# Mutating an antibody Fv against a putative quinol monooxygenase

The starting design is an antibody Fv that sits across strands and helices of a putative quinol monooxygenase from Pseudooceanicola. All structures and outcomes here reflect computed predictions rather than experiments.

Target: MSGKAIVVKFSCTAEQIEEFVKTAIGHAAKVRTEEGCLRCDVLRPDDDPNSVYLYELFKSPEALKEHAAMPYMKDFGAAIQKMVESRHRVDVTLQN

Starting design: VH: QVQLVQSGAEVKKPGSSVKVSCKASGYTFTGHHTNWVRQAPGQGLEWMGRVIPYNGYTDYAEKFKKRVTITADKSTSTAYMELSSLRSEDTAVYYCARGSVTHNAFEYWGQGTLVTVSS VL: EIVLTQSPDFQSVTPKEKVTITCSANSAVFFVYWYQQKPDQSPKLWVHGRKKLASGVPSRFSGSGSGTDFTLTINSLEAEDAATYYCHHYAGDHHTFGGGTKVEIK

Modelled complex:
């Protein structure tokens, strides 16, 4: 039984990256309370200061769908919508 | 060179099914979602669903969920869209499409497959 | 579910004049993508991210907007810009397109 994960890159302006990081950390704490969430990490590339990666790992594809329906997902989207210049989601399967 | 090459036009009767193919080349097929979008004559674009070829996972638009099946064959790098219980309003051009390595917009499109549903 | 409403459905514009196409979402989104489609052709990606032009897209095009209201602007219309333009949104596991805006040369 392999976990189901997403990796999401957000690119922000220099003016808003620190507010974005703070907002993402608060959001990740909420995600980690979900029964189906195995991890939710906020990551900053060492050589790209205006980007953030979210690594989110769930027990199953069903758990990921349940996560997408959580009320605070709308709150997060609203909070960050003006901070984000681009976004790329990659759906991944854990191999170990 | 990324290419998506679709099967040829089809004429179908109401109540039957159609299966359109989309053969991928120039990229690692299992590393990207394959999406299906249709366009009725003179009308707009309508997303139908997608498959993740790596594991066969699918997501369907609610409108099509009961009639569409999207599959992938990893050995031939080919995605398929099957639409059942065809009606005249299913007459459309059906496209397959793929995102980029850096964003989720549809950067690559197949040439389209006209499916005509008539008595 | 997100619904995208484009306006106008159609506009006929004098060459060299400004074209503004709007895309309104029924709730707040990050941004929308834009596509250009000419008759009998597949759609082409035109704008991605908030305002990043796809490769080969002329600088007279720009994307903008936030919240629920987004625009694609052609600051000086050229003949080759006559086409239908679609906005597109991706969230979660679903994609949505606007209804399209056809632009013609007057």
């Amino acid at each position: 039984m392999s976990g189901k994960a997403i990796v999401v890159k957000f690119s922000c302006t220099a003016e808003q990256i620190e507010e974005f990081v703070k907002t993402a950390i608060g959001h990740a704490a909420k995600v980690r309370t979900e029964e189906g969430c195995l991890r939710c990490d906020v990551l900053r590339p060492d050589d790209d200061p205006n980007s953030v990666y979210l690594y989110e790992l769930f027990k199953s594809p069903e758990a990921l769908k349940e996560h997408a329906a959580m009320p605070y997902m709308k709150d997060f989207g609203a909070a960050i919508q003006k901070m984000v210049e681009s976004r790329h989601r990659v759906d991944v399967t854990l191999q170990n | 060179q990324v290419q998506l090459v679709q099967s040829g036009a089809e004429v179908k009767k109401p109540g039957s099914s159609v299966k359109v193919s989309c053969k991928a080349s120039g990229y690692t097929f299992t590393g990207h979602h394959t999406n299906w979008v249709r366009q009725a004559p003179g009308q707009g674009l309508e997303w139908m669903g997608r498959v993740i070829p790596y594991n066969g996972y699918t997501d369907y638009a609610e409108k099509f969920k009961k009639r569409v099946t999207i599959t992938a064959d990893k050995s031939t790098s080919t995605a398929y869209m099957e639409l059942s219980s065809l009606r005249s309003e299913d007459t459309a051009v059906y496209y397959c499409a793929r995102g980029s390595v850096t964003h989720n917009a549809f950067e690559y499109w197949g040439q389209g497959t006209l499916v005509t549903v008539s008595s | 579910e997100i619904v995208l409403t484009q306006s106008p459905d159609f506009q006929s514009v004098t060459p060299k004049e400004k074209v503004t196409i709007t895309c309104s979402a029924n709730s707040a989104v990050f941004f929308v993508y834009w596509y250009q489609q000419k008759p009998d052709q597949s759609p082409k990606l035109w704008v991605h991210g908030r305002k990043k032009l796809a490769s080969g897209v002329p600088s007279r095009f720009s994307g903008s907007g936030s919240g629920t209201d987004f625009t694609l602007t052609i600051n000086s219309l050229e003949a080759e810009d006559a086409a239908t333009y679609y906005c597109h949104h991706y969230a979660g596991d679903h994609h949505t397109f606007g209804g399209g805006t056809k632009v013609e040369i007057k």

Binder residues are marked HC (heavy chain) or LC (light chain) and numbered sequentially along each chain; unmarked residues are the target's.

CDR-H3 hydrogen-bonds to strand residues His88 and Arg89, while LC Phe30 rests against a patch including Phe10, Ile80 and Val84. HC Asp59 and LC Asp93 form salt bridges with Lys65, as LC Arg50 does with Glu85.

## Trial 1: HC His103Asn, HC Asn104Asp, LC Ala91Phe

Problem: How do these CDR-H3 and CDR-L3 mutations fare together?

Solution: Predicted binding is far weaker. HC Asn104 originally touches His88 and bonds to the Arg89 backbone, while the other positions contribute little contact. The variant has no reliable pose, leaving the cause unclear.

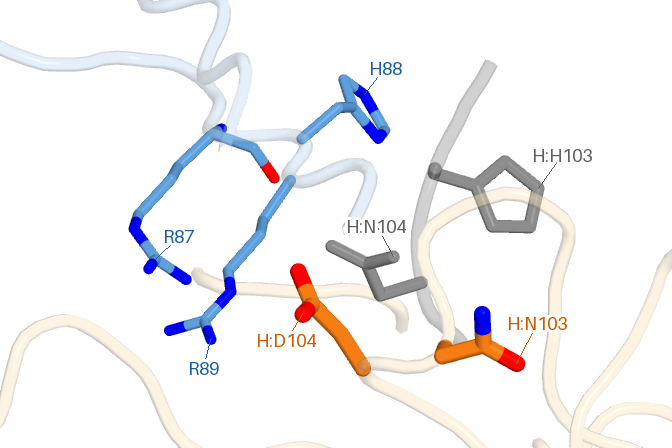
HC Asn104Asp and His103Asn beside Arg87, His88 and Arg89, with old side chains gray, new ones orange and target residues blue. Dashes in these pictures mark polar contacts in a single prediction; only those that persist from model to model count as bonds in the text.

## Trial 2: HC Asn104Asp

Problem: What does this amide-to-acid swap do alone?

Solution: It scores below the starting design. Neighboring Arg87 and Arg89 might seem to invite an acid, but the complex cannot be modelled with confidence.

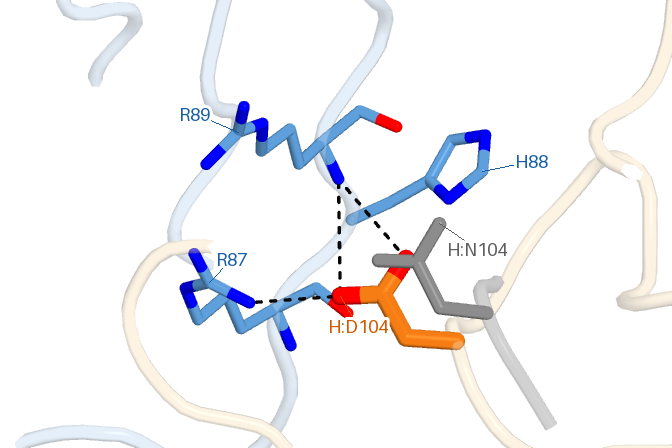
HC Asn104Asp with Arg87, His88 and Arg89.

## Trial 3: HC His33Tyr, HC Ile52Arg, LC Arg50Met

Problem: What follows from changing CDR-H1, CDR-H2 and CDR-L2 together?

Solution: The modelled interaction gets weaker, and the pose is uncertain. Both HC positions start near Asp91. Methionine cannot reproduce LC Arg50's salt bridge or its side-chain bonds to the Gln81 and Val84 backbone, a possible cost.

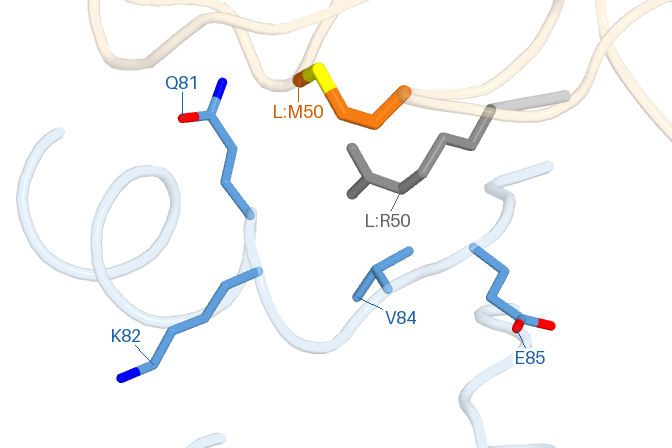
LC Arg50Met with Gln81, Val84 and Glu85.

## Trial 4: HC Ile52Tyr, HC Val101Asp, HC Asn104Asp

Problem: How does a CDR-H2 tyrosine combine with CDR-H3 acids?

Solution: The combination comes out ahead in the prediction and becomes the current lead. HC Tyr52 lies against Asp91 and bonds to its backbone, where isoleucine only grazed it. HC Asp101 keeps the backbone bond to His88. HC Asp104 adds an Arg87 salt bridge and a His88 hydrogen bond; since it lost alone, its value apparently depends on context.

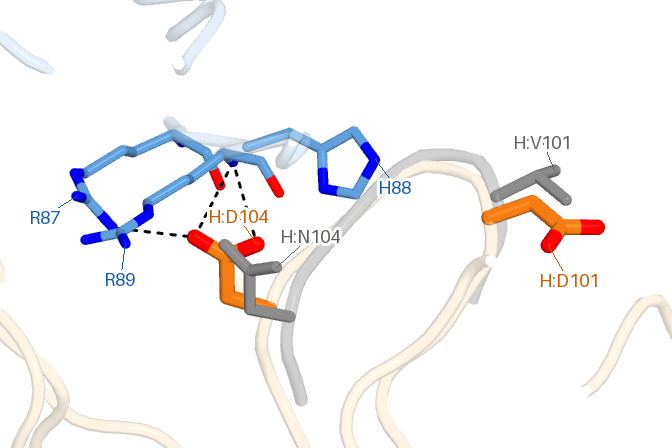
HC Asn104Asp and Val101Asp with Arg87, His88 and Arg89.

## Trial 5: HC His33Arg, HC Tyr57Phe, LC Asp93Glu

Problem: What happens when an arginine accompanies two conservative swaps?

Solution: The variant scores far below the current lead, without a dependable pose. In the lead, HC His33 touches Asp91, HC Tyr57 meets Pro61 and Lys65, and LC Asp93 now pairs with Arg89. Any of these could be disturbed.

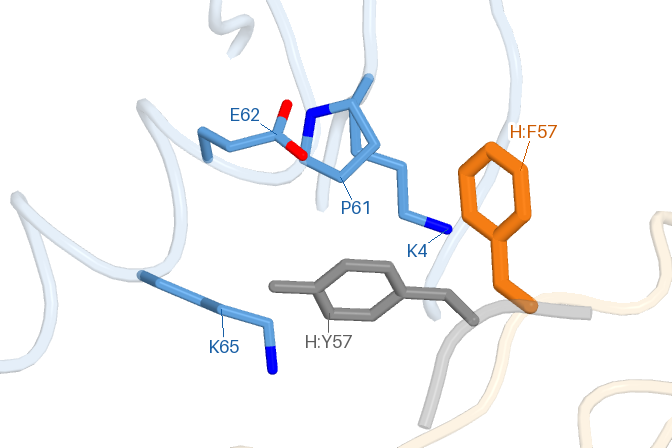
HC Tyr57Phe with Pro61 and Lys65.

## Trial 6: LC Arg50Tyr, LC Lys51Arg, LC Gly92Leu

Problem: How do larger side chains in CDR-L2 and CDR-L3 fare?

Solution: They are predicted to impair binding greatly. LC Tyr50 keeps the backbone bond to Glu85 but loses the salt bridge and the bonds to Gln81 and Val84, plausibly the main cost. LC Arg51 finds no steady partner, and LC Leu92 gains contact with Ala68.

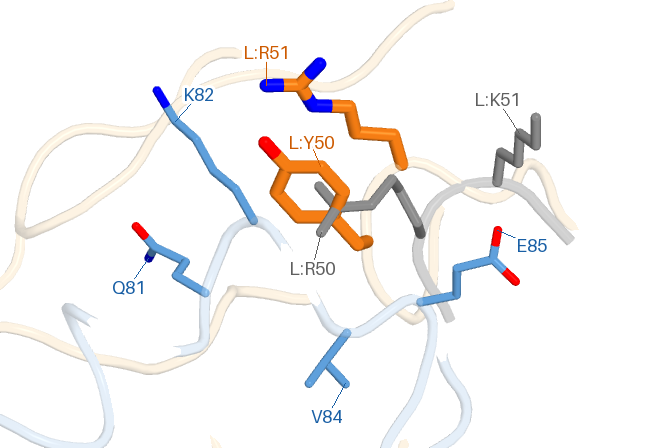
LC Arg50Tyr and Lys51Arg with Gln81, Val84 and Glu85.

## Trial 7: HC Tyr57Trp, HC Asp104Leu, LC Tyr33Glu

Problem: What comes of enlarging a ring and moving an acid between chains?

Solution: The modelled interaction gets much weaker, with no clear placement. Leucine cannot retain HC Asp104's salt bridge to Arg87, though the mutations beside Pro61 (HC Trp57) and Arg87 (LC Glu33) may also matter.

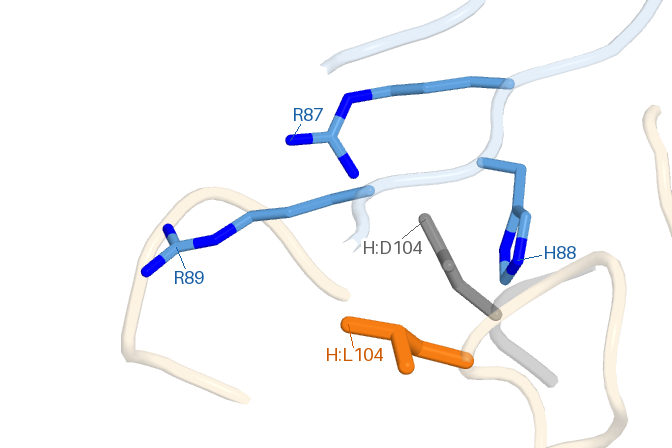
HC Asp104Leu, overlaid on the earlier pose, with Arg87, His88 and Arg89.

## Trial 8: HC Asp101Ser, LC Arg50Phe, LC Tyr90Asn

Problem: What is the effect of making both charged positions neutral while shrinking LC Tyr90?

Solution: Predicted binding is far weaker and the pose unresolved. Serine could preserve HC Asp101's backbone bond, and LC Tyr90 only brushes Arg87 and Arg89, so suspicion falls on losing LC Arg50's polar network.

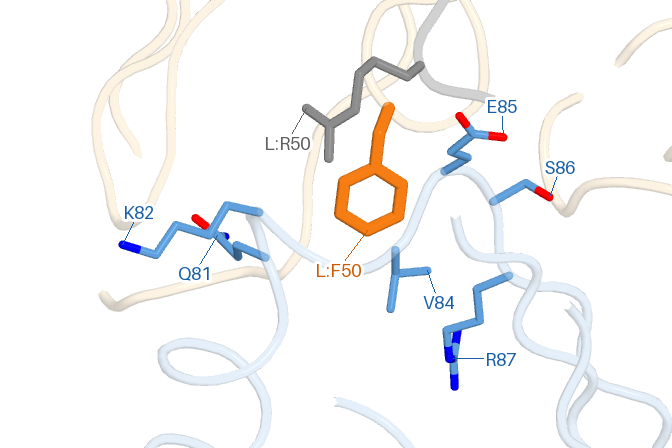
LC Arg50Phe with Gln81, Val84 and Glu85.

## Trial 9: HC Tyr52His, HC Asp101Ala, LC Gly49Gln

Problem: How do smaller HC residues combine with a larger one in CDR-L2?

Solution: They come out far behind in the prediction, with no trustworthy pose. Histidine may not reach Asp91 as HC Tyr52 does, and LC Gln49 could crowd Glu85 and Ser86. The part played by HC Ala101 is unknown.

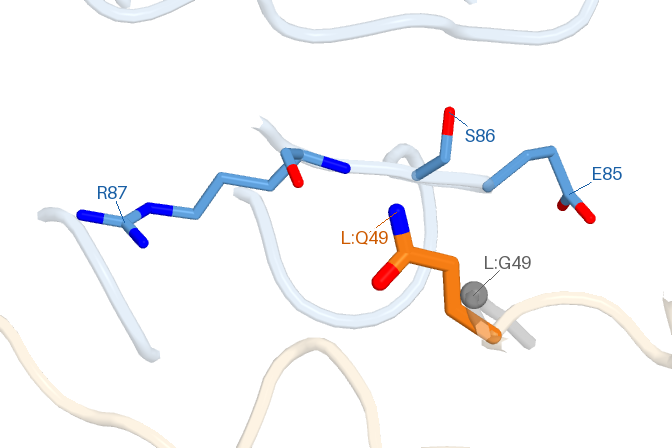
LC Gly49Gln, overlaid on the earlier pose, with Glu85, Ser86 and Arg87.

## Trial 10: HC Ser100Ala

Problem: Does this CDR-H3 hydroxyl matter?

Solution: Predicted binding is about unchanged, so serine stays. Either residue only skims His88, suggesting the hydroxyl contributes little.

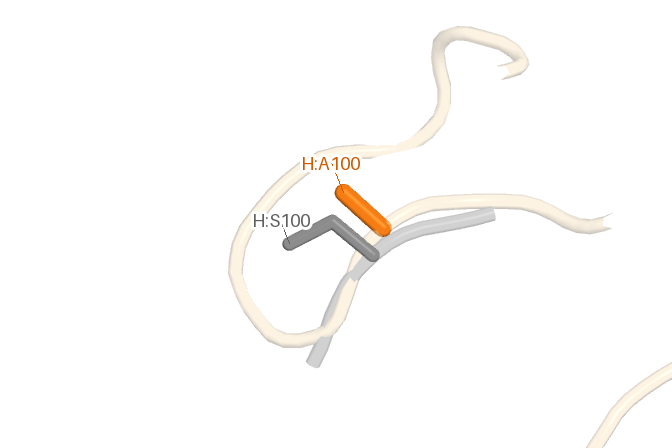
HC Ser100Ala, with no target residue close enough to draw.

## Trial 11: HC Asp59Leu, LC Tyr90Arg, LC Gly92His

Problem: What does exchanging a CDR-H2 acid alongside these CDR-L3 mutations do?

Solution: The variant scores far below the current lead and has no convincing pose. HC Leu59 cannot form the Lys65 salt bridge, and LC Arg90 may repel Arg87 and Arg89. LC His92 adds bulk where glycine bonds to Arg89.

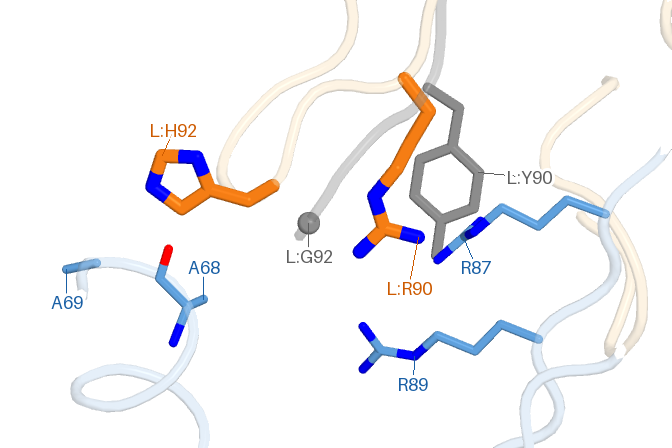
LC Gly92His and Tyr90Arg, overlaid on the earlier pose, with Ala68, Arg87 and Arg89.

## Trial 12: LC Asp93Leu

Problem: How does leucine compare with aspartate here in CDR-L3?

Solution: It is predicted to impair binding severely, and the pose becomes doubtful. This lone mutation removes the Arg89 salt bridge, suggesting that this basic patch needs the aspartate.

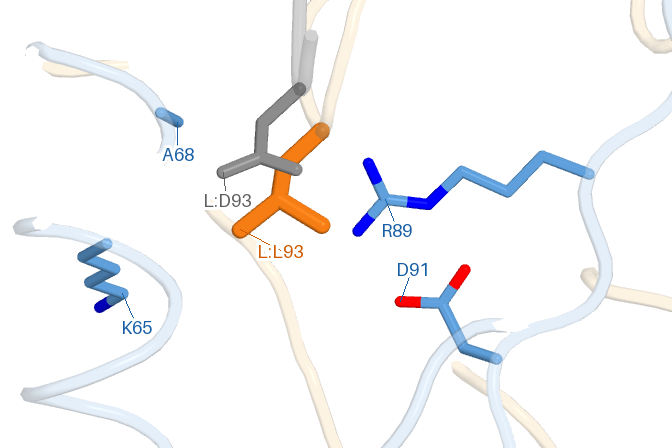
LC Asp93Leu with Lys65 and Arg89.

## Trial 13: LC Phe31Leu

Problem: What does a smaller hydrophobic residue do in CDR-L1?

Solution: The modelled interaction gets stronger, giving a new lead. Leucine touches Val84 and Ser86 just as phenylalanine did, so local contacts do not explain the gain. Elsewhere, HC Thr58 and HC Ser100 gain backbone bonds to Lys65 and His88 respectively, while HC Asp104 loses its His88 bond and LC Phe30 leaves Phe10 and Gly77.

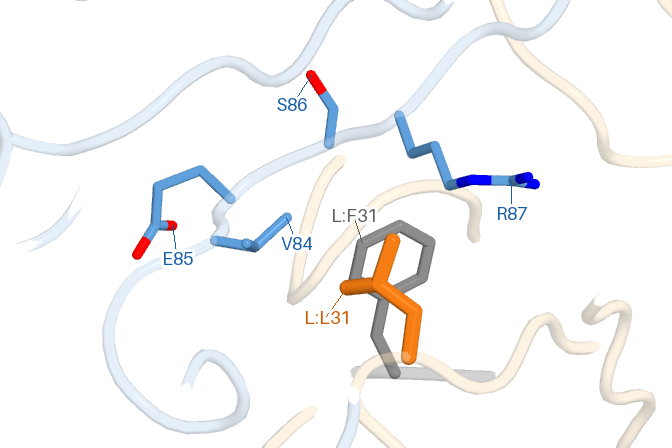
LC Phe31Leu with Val84 and Ser86.

## Trial 14: HC Tyr52Asn, LC Ser27Glu, LC Gly92Asp

Problem: How do added LC acids fare with a smaller CDR-H2 residue?

Solution: Predicted binding is weaker. LC Glu27 gains a salt bridge to Lys74, but HC Asn52 gives up tyrosine's grip on Asp91, and LC Asp92 trades the Arg89 backbone bond for contact with Ala68. The losses seem to outweigh the new charge pair.

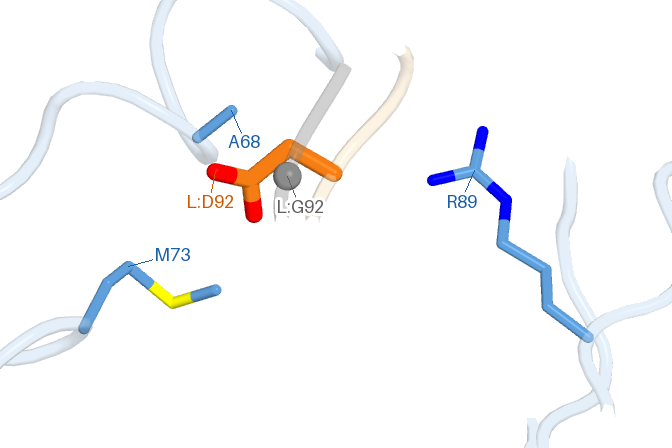
LC Gly92Asp with Ala68, Met73 and Arg89.

## Trial 15: HC His32Tyr

Problem: What does a larger ring do in CDR-H1?

Solution: It scores far below the current lead. Neither residue steadily touches the target, but HC Tyr52 stops packing against Asp91, hinting at an indirect effect on neighboring loops.

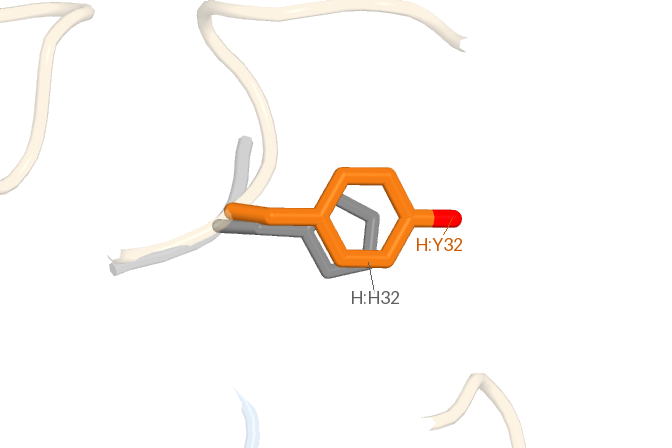
HC His32Tyr, with no target residue near enough to show.

## Trial 16: HC Tyr57Asp, LC Ala91Phe, LC Gly92Asp

Problem: How do acids in CDR-H2 and CDR-L3 combine with an added ring?

Solution: They are predicted to improve binding and are kept. LC Phe91 nestles against Met73, Phe76, Gly77 and Arg87, where alanine had no steady contact. HC Asp57 keeps Pro61 but loses Lys65, and LC Asp92 drops the Arg89 bond. Filling the largely hydrophobic patch may drive the gain, but no trial isolates it, and both LC mutations also appear in losing combinations.

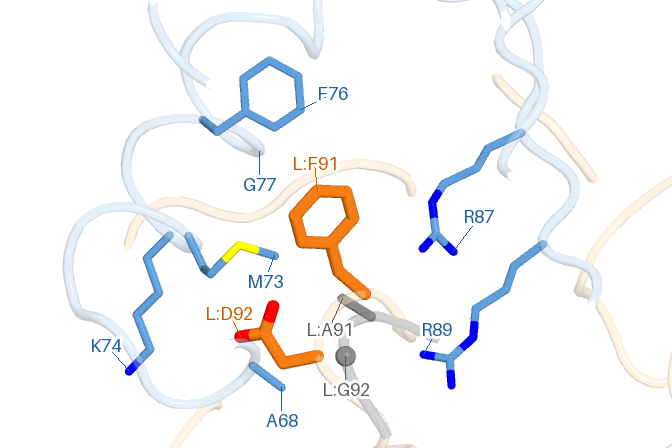
LC Ala91Phe and Gly92Asp with Met73, Phe76, Gly77 and Arg87.

## What the predictions favor

The best design, from trial 16, scores far above the start and has a confidently modelled interface. It carries HC Ile52Tyr, Tyr57Asp, Val101Asp and Asn104Asp, plus LC Phe31Leu, Ala91Phe and Gly92Asp.

Final design: VH: QVQLVQSGAEVKKPGSSVKVSCKASGYTFTGHHTNWVRQAPGQGLEWMGRVYPYNGDTDYAEKFKKRVTITADKSTSTAYMELSSLRSEDTAVYYCARGSDTHDAFEYWGQGTLVTVSS VL: EIVLTQSPDFQSVTPKEKVTITCSANSAVFLVYWYQQKPDQSPKLWVHGRKKLASGVPSRFSGSGSGTDFTLTINSLEAEDAATYYCHHYFDDHHTFGGGTKVEIK

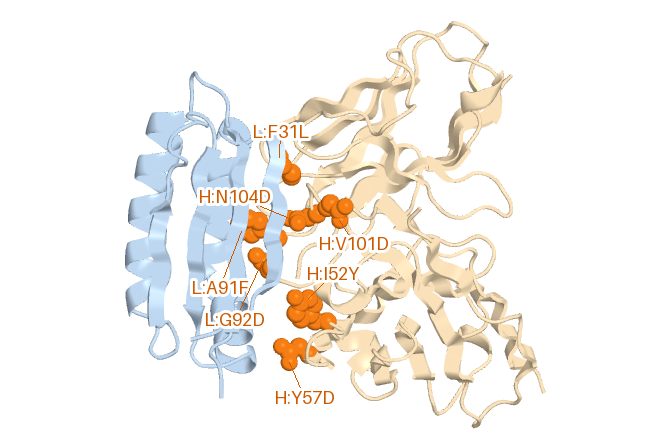
The final complex, target pale blue and binder pale orange, with mutated side chains as orange spheres.

The predictions favor acids facing the target's basic residues: LC Asp93 at Arg89, HC Asp59 at Lys65 and, in the right context, HC Asp104 at Arg87. They favor aromatic rings at LC 30 and LC 91 against the helical patch from Met73 to Gln81, leucine at LC 31, tyrosine at HC 52 beside Asp91, and arginine at LC 50 beside Glu85.

They argue against leucine at LC 93 and tyrosine at HC 32, each tested alone. Replacing LC Arg50, shrinking HC Tyr52, or putting leucine at HC 59 or HC 104 also looks unfavorable, though that evidence comes only from combined mutations.